# A nanobody against a pyridoxamine 5'-phosphate oxidase putative domain-containing protein

Target, from the Terrabacteria group: MSTQQFTRNIDLDSARDLLERVPRACIGFADAQGPQAQPVTFVWLDKRYFIGIPDAVKRQPDAGQEVVLLVDEGVFFYDLRAVYVRGHVQPTLPPPNAQGSHRWFELFPIKIVAWDYGTLHEVEVPDEH

Starting nanobody, numbered sequentially like the target: QVQLQESGGGLVQAGGSLRLTCALSERLSRIAALGWFRQPPGKEREFVASLNLGRGITHYTDSVKGRFTISRDNAENTLYLQMNSLKTEDTAVYYCAAVVQSRDNPKDFRVYWGQGTQVTVSS

Structure prediction before any mutation:
């Protein structure tokens, strides 16, 4: 008899539409002032994660810094879907059709998690031997 | 301030090869990323290939994978695009681009573009 657990995690392919459609995200990173959160322009293209910070905004991560990216949508708790990406950022060339007053970074993923707060589903966890 | 100059374009028959060169006026130690873009006739500029110097990672658009190779020569401050097995749809003006660290603010990076070189692939 398998042990049953529940999760809101979904397969990343099930959240592909979120990455392709939502043009905004939030990044989190640490600096000398502590934890920072920064709204960014977001482009997902060819499975690459681009974030754009307007030139007028001074706050940005350092080159090579580990950041987290959250792409989410929803108004109510059961509507919430998100893709969380932890990785390192590097300055990069603008993605195609980028608007011109941004500094662009590419996020190179270490960990990706997708979840849907409106979904609670059962998974089976194999018994240890 | 930073200047990029492409060369090596021209007319070539389908199946042929060309090597594009981009000379940079800035040392590669201040450059975070390099890349090639192209503008086909009557179309918008599109991505071809890139080299992220911080990660040592290259990317290619799908239509050129296996045929094009991006590379650099640190001693000459030069970026290359080796284009093999050329097809008529590769006809475009090719631009090099660089993401360069500002001398005034080391956290600031700017994008500089070359003026372009024409590549024409005849059938």
């Amino acid at each position: 008899m398998s042990t049953q657990q529940f999760t809101r995690n979904i397969d990343l392919d099930s959240a592909r539409d979120l990455l392709e459609r939502v043009p905004r995200a939030c990044i989190g990173f640490a600096d000398a002032q502590g934890p920072q959160a920064q709204p960014v322009t977001f482009v997902w293209l060819d499975k690459r994660y681009f974030i754009g910070i307007p030139d007028a905004v001074k706050r940005q991560p350092d080159a090579g810094q580990e950041v987290v990216l959250l792409v989410d949508e929803g108004v109510f708790f059961y509507d919430l879907r998100a893709v969380y990406v932890r990785g390192h950022v590097q300055p990069t060339l603008p993605p195609p059709n980028a608007q011109g007053s941004h500094r662009w970074f590419e996020l190179f993923p270490i960990k990706i998690v997708a979840w849907d707060y409106g979904t609670l589903h059962e998974v089976e966890v194999p018994d240890e031997h | 301030q930073v200047q990029l100059q492409e060369s090596g374009g021209g007319l070539v028959q389908a199946g042929g090869s060309l090597r594009l060169t981009c000379a940079l006026s800035e040392r590669l130690s201040r450059i975070a990323a390099l890349g090639w873009f192209r503008q086909p006739p009557g179309k918008e500029r599109e991505f071809v290939a890139s080299l992220n110097l911080g990660r040592g990672i290259t990317h290619y658009t799908d239509s050129v994978k296996g045929r094009f190779t991006i590379s650099r020569d640190n001693a000459e401050n030069t970026l290359y695009l080796q284009m093999n097995s050329l097809k008529t749809e590769d006809t475009a003006v090719y631009y090099c681009a660089a993401v360069v660290q500002s001398r005034d603010n080391p956290k600031d990076f700017r994008v500089y573009w070359g003026q372009g070189t024409q590549v024409t692939v005849s059938s």

All structures and outcomes here are predictions from models, untested by experiment.

## Contacts around target P91, L93 and P94

The first candidate carries L34G and F109I. In the starting binder, L34 grazes target L93 and F109 rests on target P91. The variant is predicted to bind far worse and is dropped. No reliable bound arrangement emerges. Losing an aromatic ring against proline could matter, as could loosening the fold with glycine.

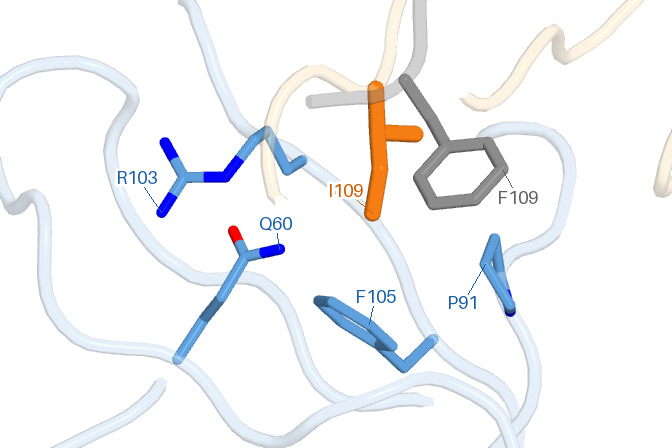
F109I near target Q60, P91, R103 and F105, with the old side chain gray, the new one orange and target residues blue. Throughout, dashed lines are the polar contacts of just the one model drawn; only those that persist from model to model count as bonds in the text.

I57V and V111T alter residues that lie against target F108 and P94, respectively. The binder with both is predicted to outbind the starting design and becomes the baseline. Both contacts survive, and binder F109 gains target R103, W104 and F105, while binder N52 leaves target Q90 and F108. The loops may be settling differently, but neither mutation can be credited alone.

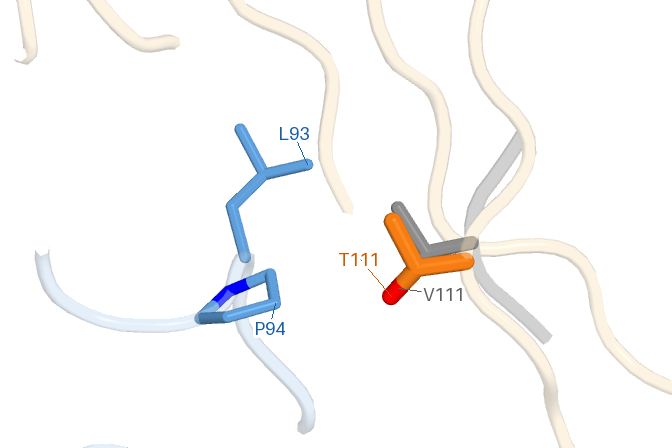
V111T beside target L93 and P94.

G35N and G54Y add side chains where binder glycines skim target L93 and Q90. Predicted binding falls sharply, so the baseline stays. The complex cannot be modelled with confidence; either site may lack room or need glycine's backbone freedom.

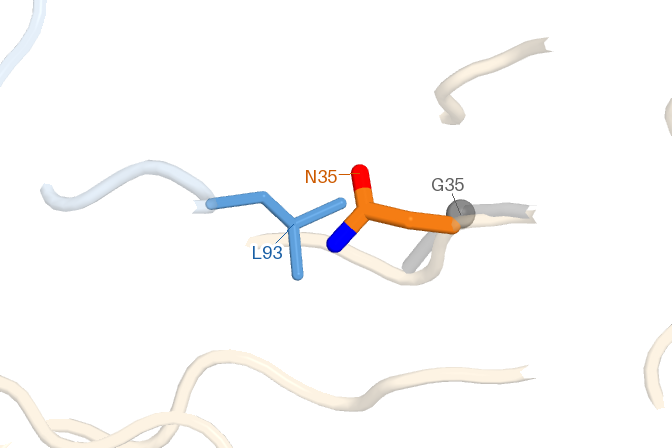
G35N near target L93, overlaid on the baseline's pose.

G35R changes the same glycine, and F109Q replaces the ring touching target P91, R103, W104 and F105. With these built in, the target is expected to find the binder a far looser partner, and both are discarded. Again no dependable complex forms. Polar groups plausibly suit these largely nonpolar surroundings poorly.

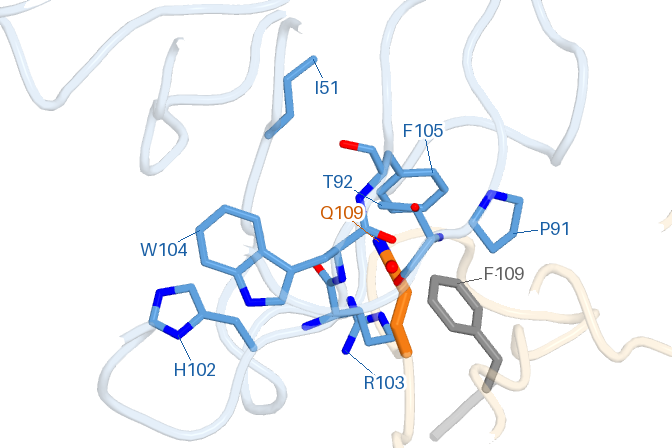
F109Q near target P91, R103, W104 and F105, overlaid on the baseline's pose.

## CDR2 and the surface around target R48 and F108

S50D changes a serine that brushes target R48 and L93, while N52Y replaces a hydrogen-bond partner of the target P91 backbone. This variant is predicted to bind better and becomes the baseline. Binder D50 forms a salt bridge with target R48, despite the like charge of target E106 nearby. Binder Y52 lies across target Q90, T92, E106 and F108, hydrogen bonding to T92 and E106. Charge pairing and a ring with a polar tip both seem suited to this mixed surface.

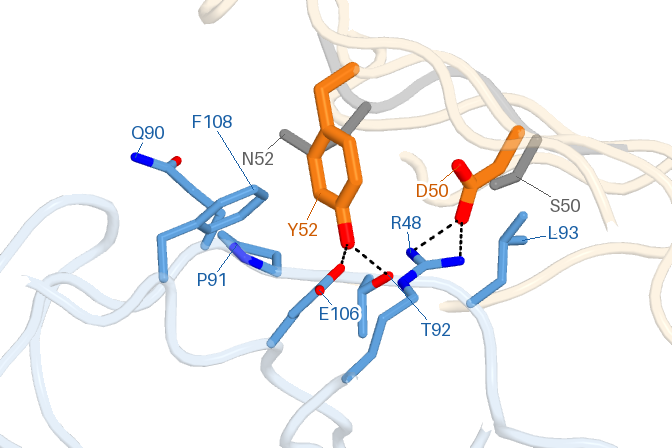
N52Y and S50D among target R48, Q90, T92, E106 and F108.

D50E lengthens the acid paired with target R48, and R55M replaces an arginine lying on target Q90 and F108. The binder is predicted to match the baseline, which is kept. Binder E50 retains the bridge and adds hydrogen bonds to target T92 and the L93 backbone, but contacts with target P96 and N97 loosen elsewhere. Binder M55 keeps arginine's partners, suggesting that this position needs no charge.

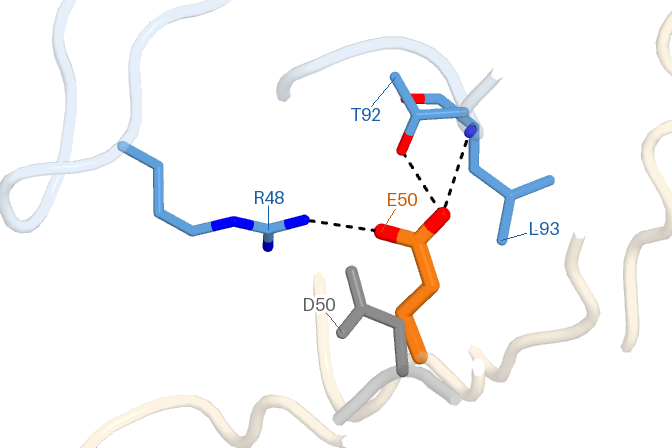
D50E with target R48, T92 and L93.

A33N enlarges a residue just reaching target P91 and T92. H59W replaces a histidine that hydrogen bonds to target R48 and touches R48 and F108. Predicted binding goes down, and neither is kept. Binder N33 meets target T92 and L93, but W59 retains only its packing against R48. The lost hydrogen bond and F108 contact may outweigh the gain.

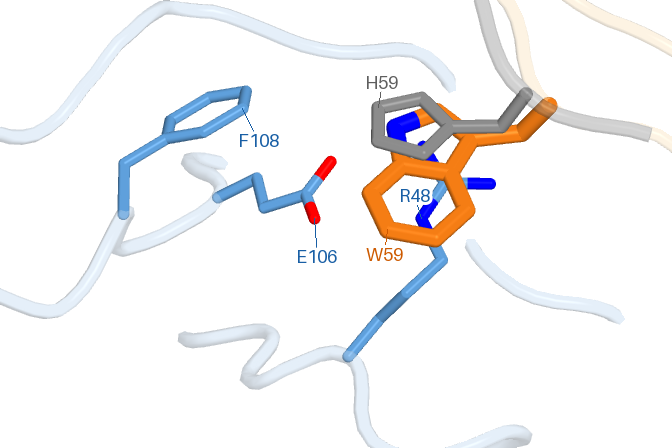
H59W near target R48, E106 and F108.

## CDR1, CDR2 and CDR3 along target Q90 to P94

The next candidate combines L34Y, V99A and F109M. Binder L34 grazes target L93, V99 covers target P91, T92 and L93, and F109 touches P91. The target is expected to find this a looser partner, so the baseline stands. Binder Y34 remains peripheral, A99 loses P91, and M109 touches P91 and target R103. Thinner nonpolar packing may be responsible, though binder K107 also loses a backbone hydrogen bond to target Q60.

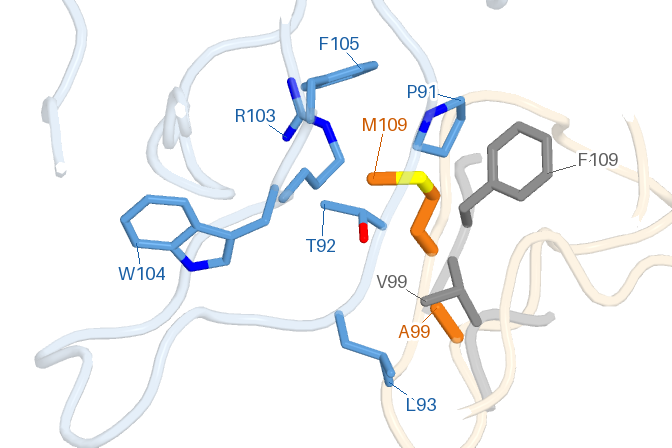
V99A and F109M near target P91, T92, L93 and R103.

A33G removes a methyl group near target P91 and T92, and Y52N gives up tyrosine's contacts with target Q90, T92, E106 and F108. The variant is predicted to bind about as well and is not adopted. Binder G33 has no stable contact, while N52 touches Q90 and F108 and again bonds to the P91 backbone. Tyrosine thus appears replaceable, hinting that D50 supplies much of the earlier gain, although A33G clouds the comparison.

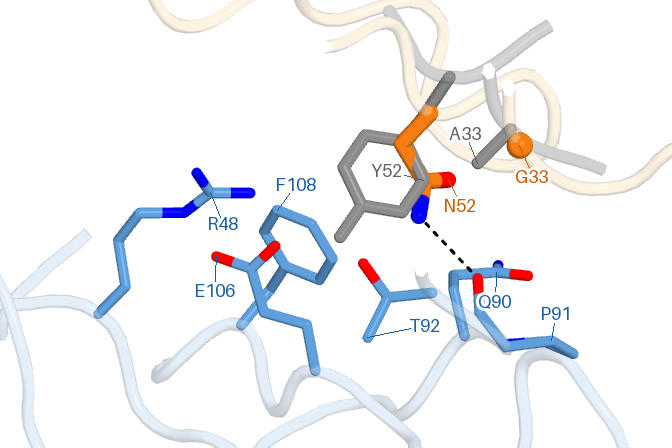
Y52N and A33G near target Q90, P91, T92, E106 and F108.

A32T and A97L enlarge alanines that lightly touch target P91 and L93, respectively. This binder is predicted to equal the baseline, which remains. Binder T32 stays marginal, L97 settles against L93, and F109 regains target R103, W104 and F105, but V99 loses P91. Extra packing seems to bring no net benefit here.

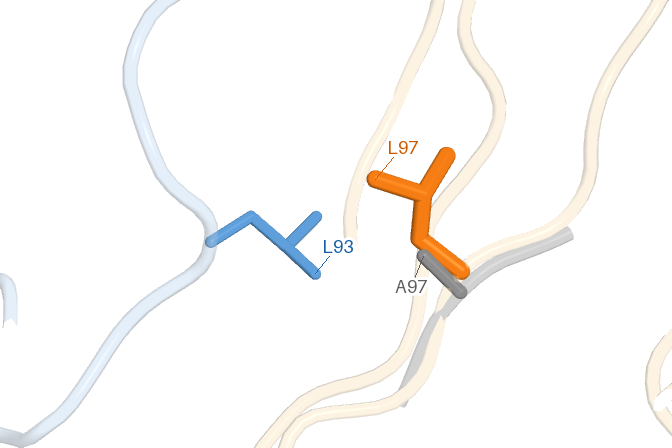
A97L beside target L93.

D50S removes the acid facing target R48, and T111Y enlarges the threonine on target P94. Predicted binding declines, and the pair is set aside. Binder Y111 touches target L93 and P94 and hydrogen bonds to the backbones of target T92 and W104, but S50 hardly reaches R48. The missing salt bridge is the likelier cause.

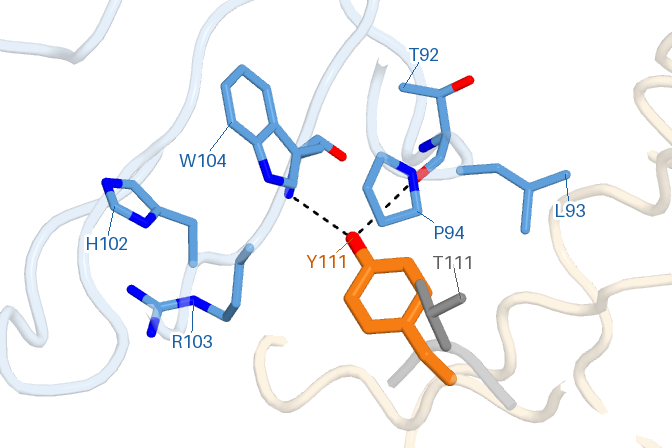
T111Y among target T92, L93, P94 and W104.

G35Y and A97G change two small residues at the edge of target L93. With them, the target is expected to find the binder a much looser partner, and the baseline holds. Binder Y35 touches L93 and hydrogen bonds to its backbone and to target T92, while G97 loses contact, and the binder's hold on target P96 and N97 disappears. Every candidate replacing G35 fares very poorly, suggesting a need for glycine, though each carries a second mutation.

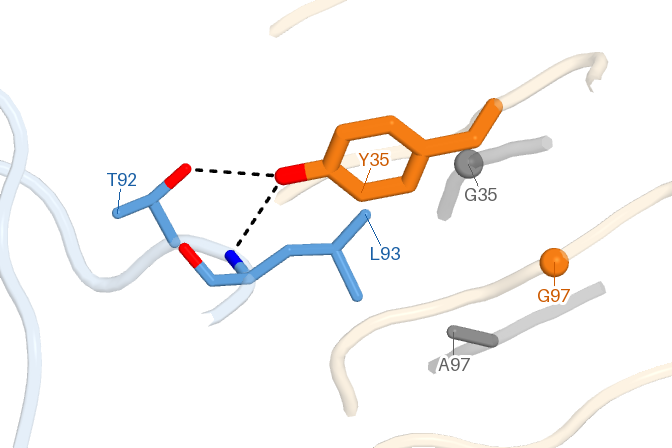
G35Y and A97G near target T92 and L93.

## Binder positions 50 and 52, facing target R48 and E106

D50E extends the partner of target R48, while Y52R replaces the ring spanning target Q90, T92, E106 and F108. The variant is predicted to bind far worse and is dropped. Binder E50 keeps its bridge. Binder R52 pairs with E106 but also approaches the positive R48, and binder R55 loses Q90 and F108. Since D50E is tolerated alongside R55M, arginine at 52 is the main suspect.

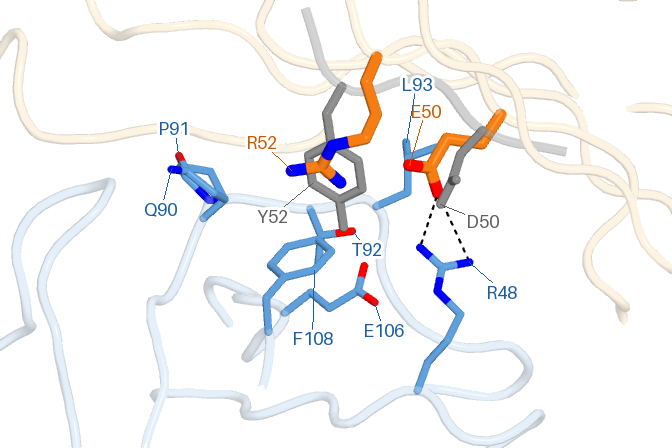
Y52R and D50E near target R48, L93, E106 and F108.

D50E returns with Y52W, again altering the bridge to target R48 and the tyrosine bonded to target T92 and E106. The binder is predicted to fall far short of the baseline and is not kept. No credible complex is obtained. Tryptophan may be too bulky, especially beside a longer acid.

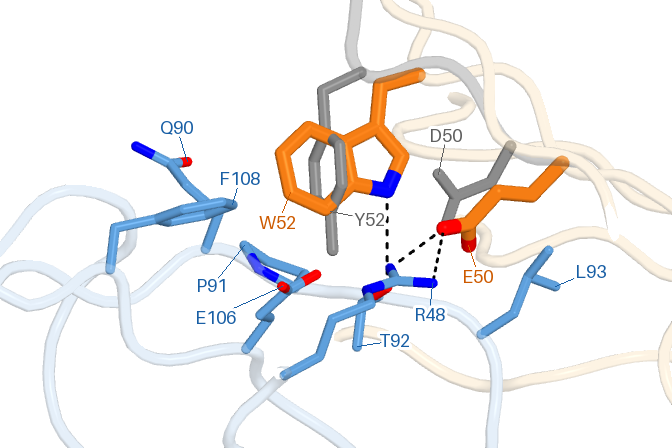
Y52W and D50E near target R48, T92, E106 and F108.

## CDR3 and CDR2 across the interface

F109W and T111Y enlarge the residues on target P91 and P94. Predicted binding stays put, as does the baseline. Binder W109 keeps P91, while Y111 touches target L93, P94 and W104 and bonds to the T92 and W104 backbones. Tolerance of Y111 here supports blaming D50S for the earlier decline with that tyrosine.

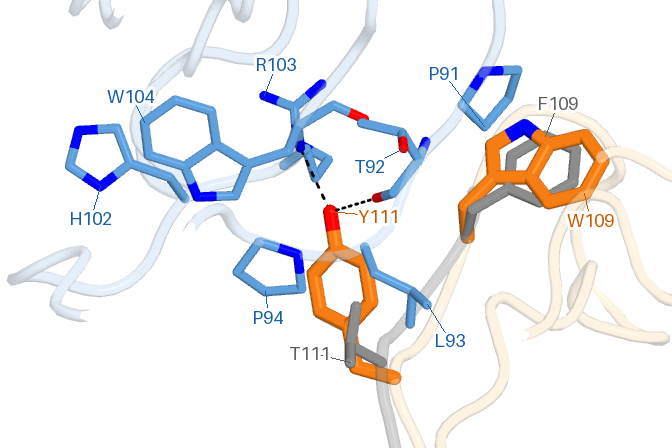
T111Y and F109W near target P91, T92, P94 and W104.

D50I and T111V put hydrocarbon side chains in place of the acid paired with target R48 and the threonine on target P94. The target is expected to find this a far looser partner, and both are discarded. Both new residues touch target L93, and V111 keeps P94, but R48 loses its salt bridge and its hydrogen bond to binder H59. Leaving that charge without these partners is probably costly; restoring valine may contribute too.

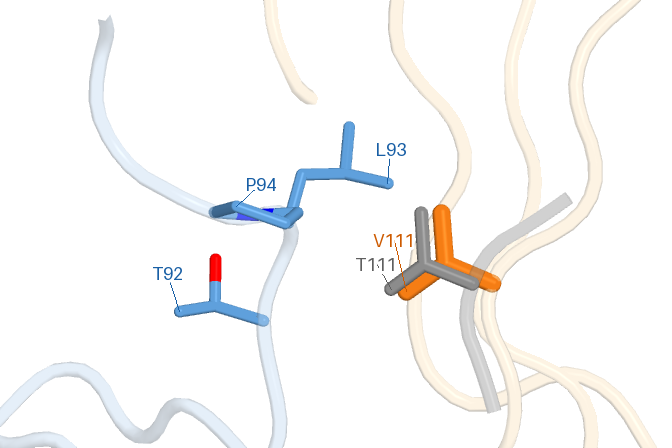
T111V near target T92, L93 and P94.

Y52A, V57R and K107P come together. Binder Y52 spans target Q90, T92, E106 and F108, and V57 skims F108. Binder K107 forms a salt bridge with target D62 and a backbone hydrogen bond to target Q60. The variant is predicted to bind far worse, leaving the baseline in place. Its placement is unreliable. Alanine sheds contact area, arginine adds charge, and proline lacks both lysine's charge and a backbone NH, so any could be responsible.

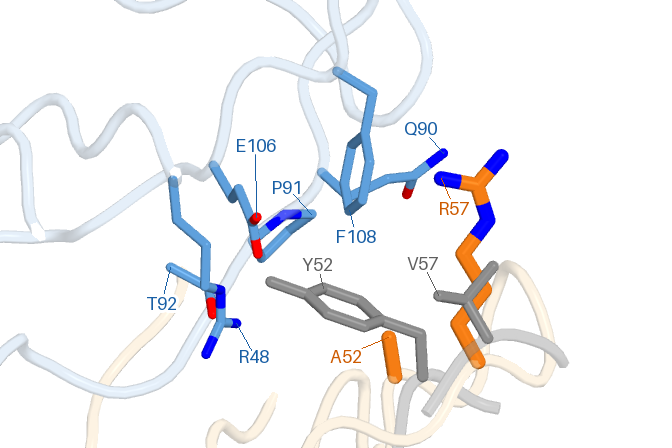
Y52A and V57R near target Q90, T92, E106 and F108.

L34A trims a residue grazing target L93, R55I replaces the arginine on target Q90 and F108, and Q101L changes a residue with no lasting target contact. The binder is predicted to outbind the baseline and takes its place. Binder I55 keeps both partners, A34 remains marginal and L101 stays off the target. Binder A32 regains target P91 and K107 engages target Q60 more fully, while some contacts with target P91, P96 and N97 fade. Isoleucine may suit F108, but methionine brought no evident gain there, and the contacts do not clearly explain the result.

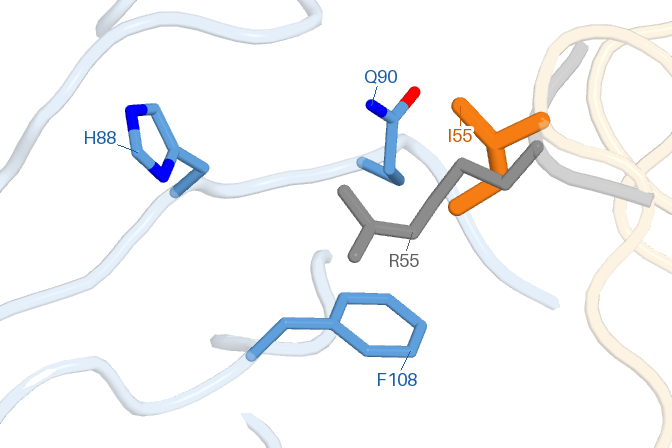
R55I beside target H88, Q90 and F108.

## What the target wants from a binder

The best design carries L34A, S50D, N52Y, R55I, I57V, Q101L and V111T. It is predicted to bind far better than the starting nanobody, with a confidently modelled interface.

Final sequence: QVQLQESGGGLVQAGGSLRLTCALSERLSRIAAAGWFRQPPGKEREFVADLYLGIGVTHYTDSVKGRFTISRDNAENTLYLQMNSLKTEDTAVYYCAAVVLSRDNPKDFRTYWGQGTQVTVSS

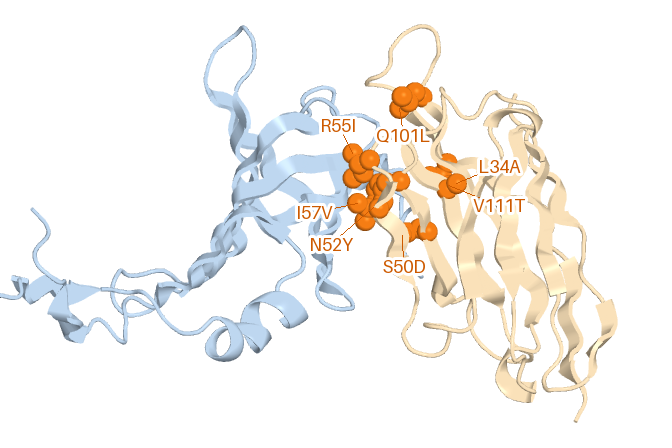
The final complex, with the target pale blue, the binder pale orange and side chains that differ from the start as orange spheres.

The predictions favor an acid at binder position 50, either aspartate or glutamate, to pair with target R48, supported by histidine at 59. Position 52 suits tyrosine or asparagine, both able to combine packing with hydrogen bonding. Medium-sized nonpolar residues at 55 and 57 cover target F108.

Along target P91 to P94, the models favor nonpolar contact from binder A32, F37 and V99, an aromatic ring at 109, and threonine at 111, where tyrosine also appears tolerated. Binder K107 pairs with target D62 and bonds to Q60, while binder E44 hydrogen bonds to target N97.

The predictions argue against replacing binder G35, removing the acid at 50 or the ring at 109, and placing arginine, tryptophan or alanine at 52 or tryptophan at 59. Each of these lessons is inferred from combined mutations. Added contacts alone do not reliably improve predicted binding.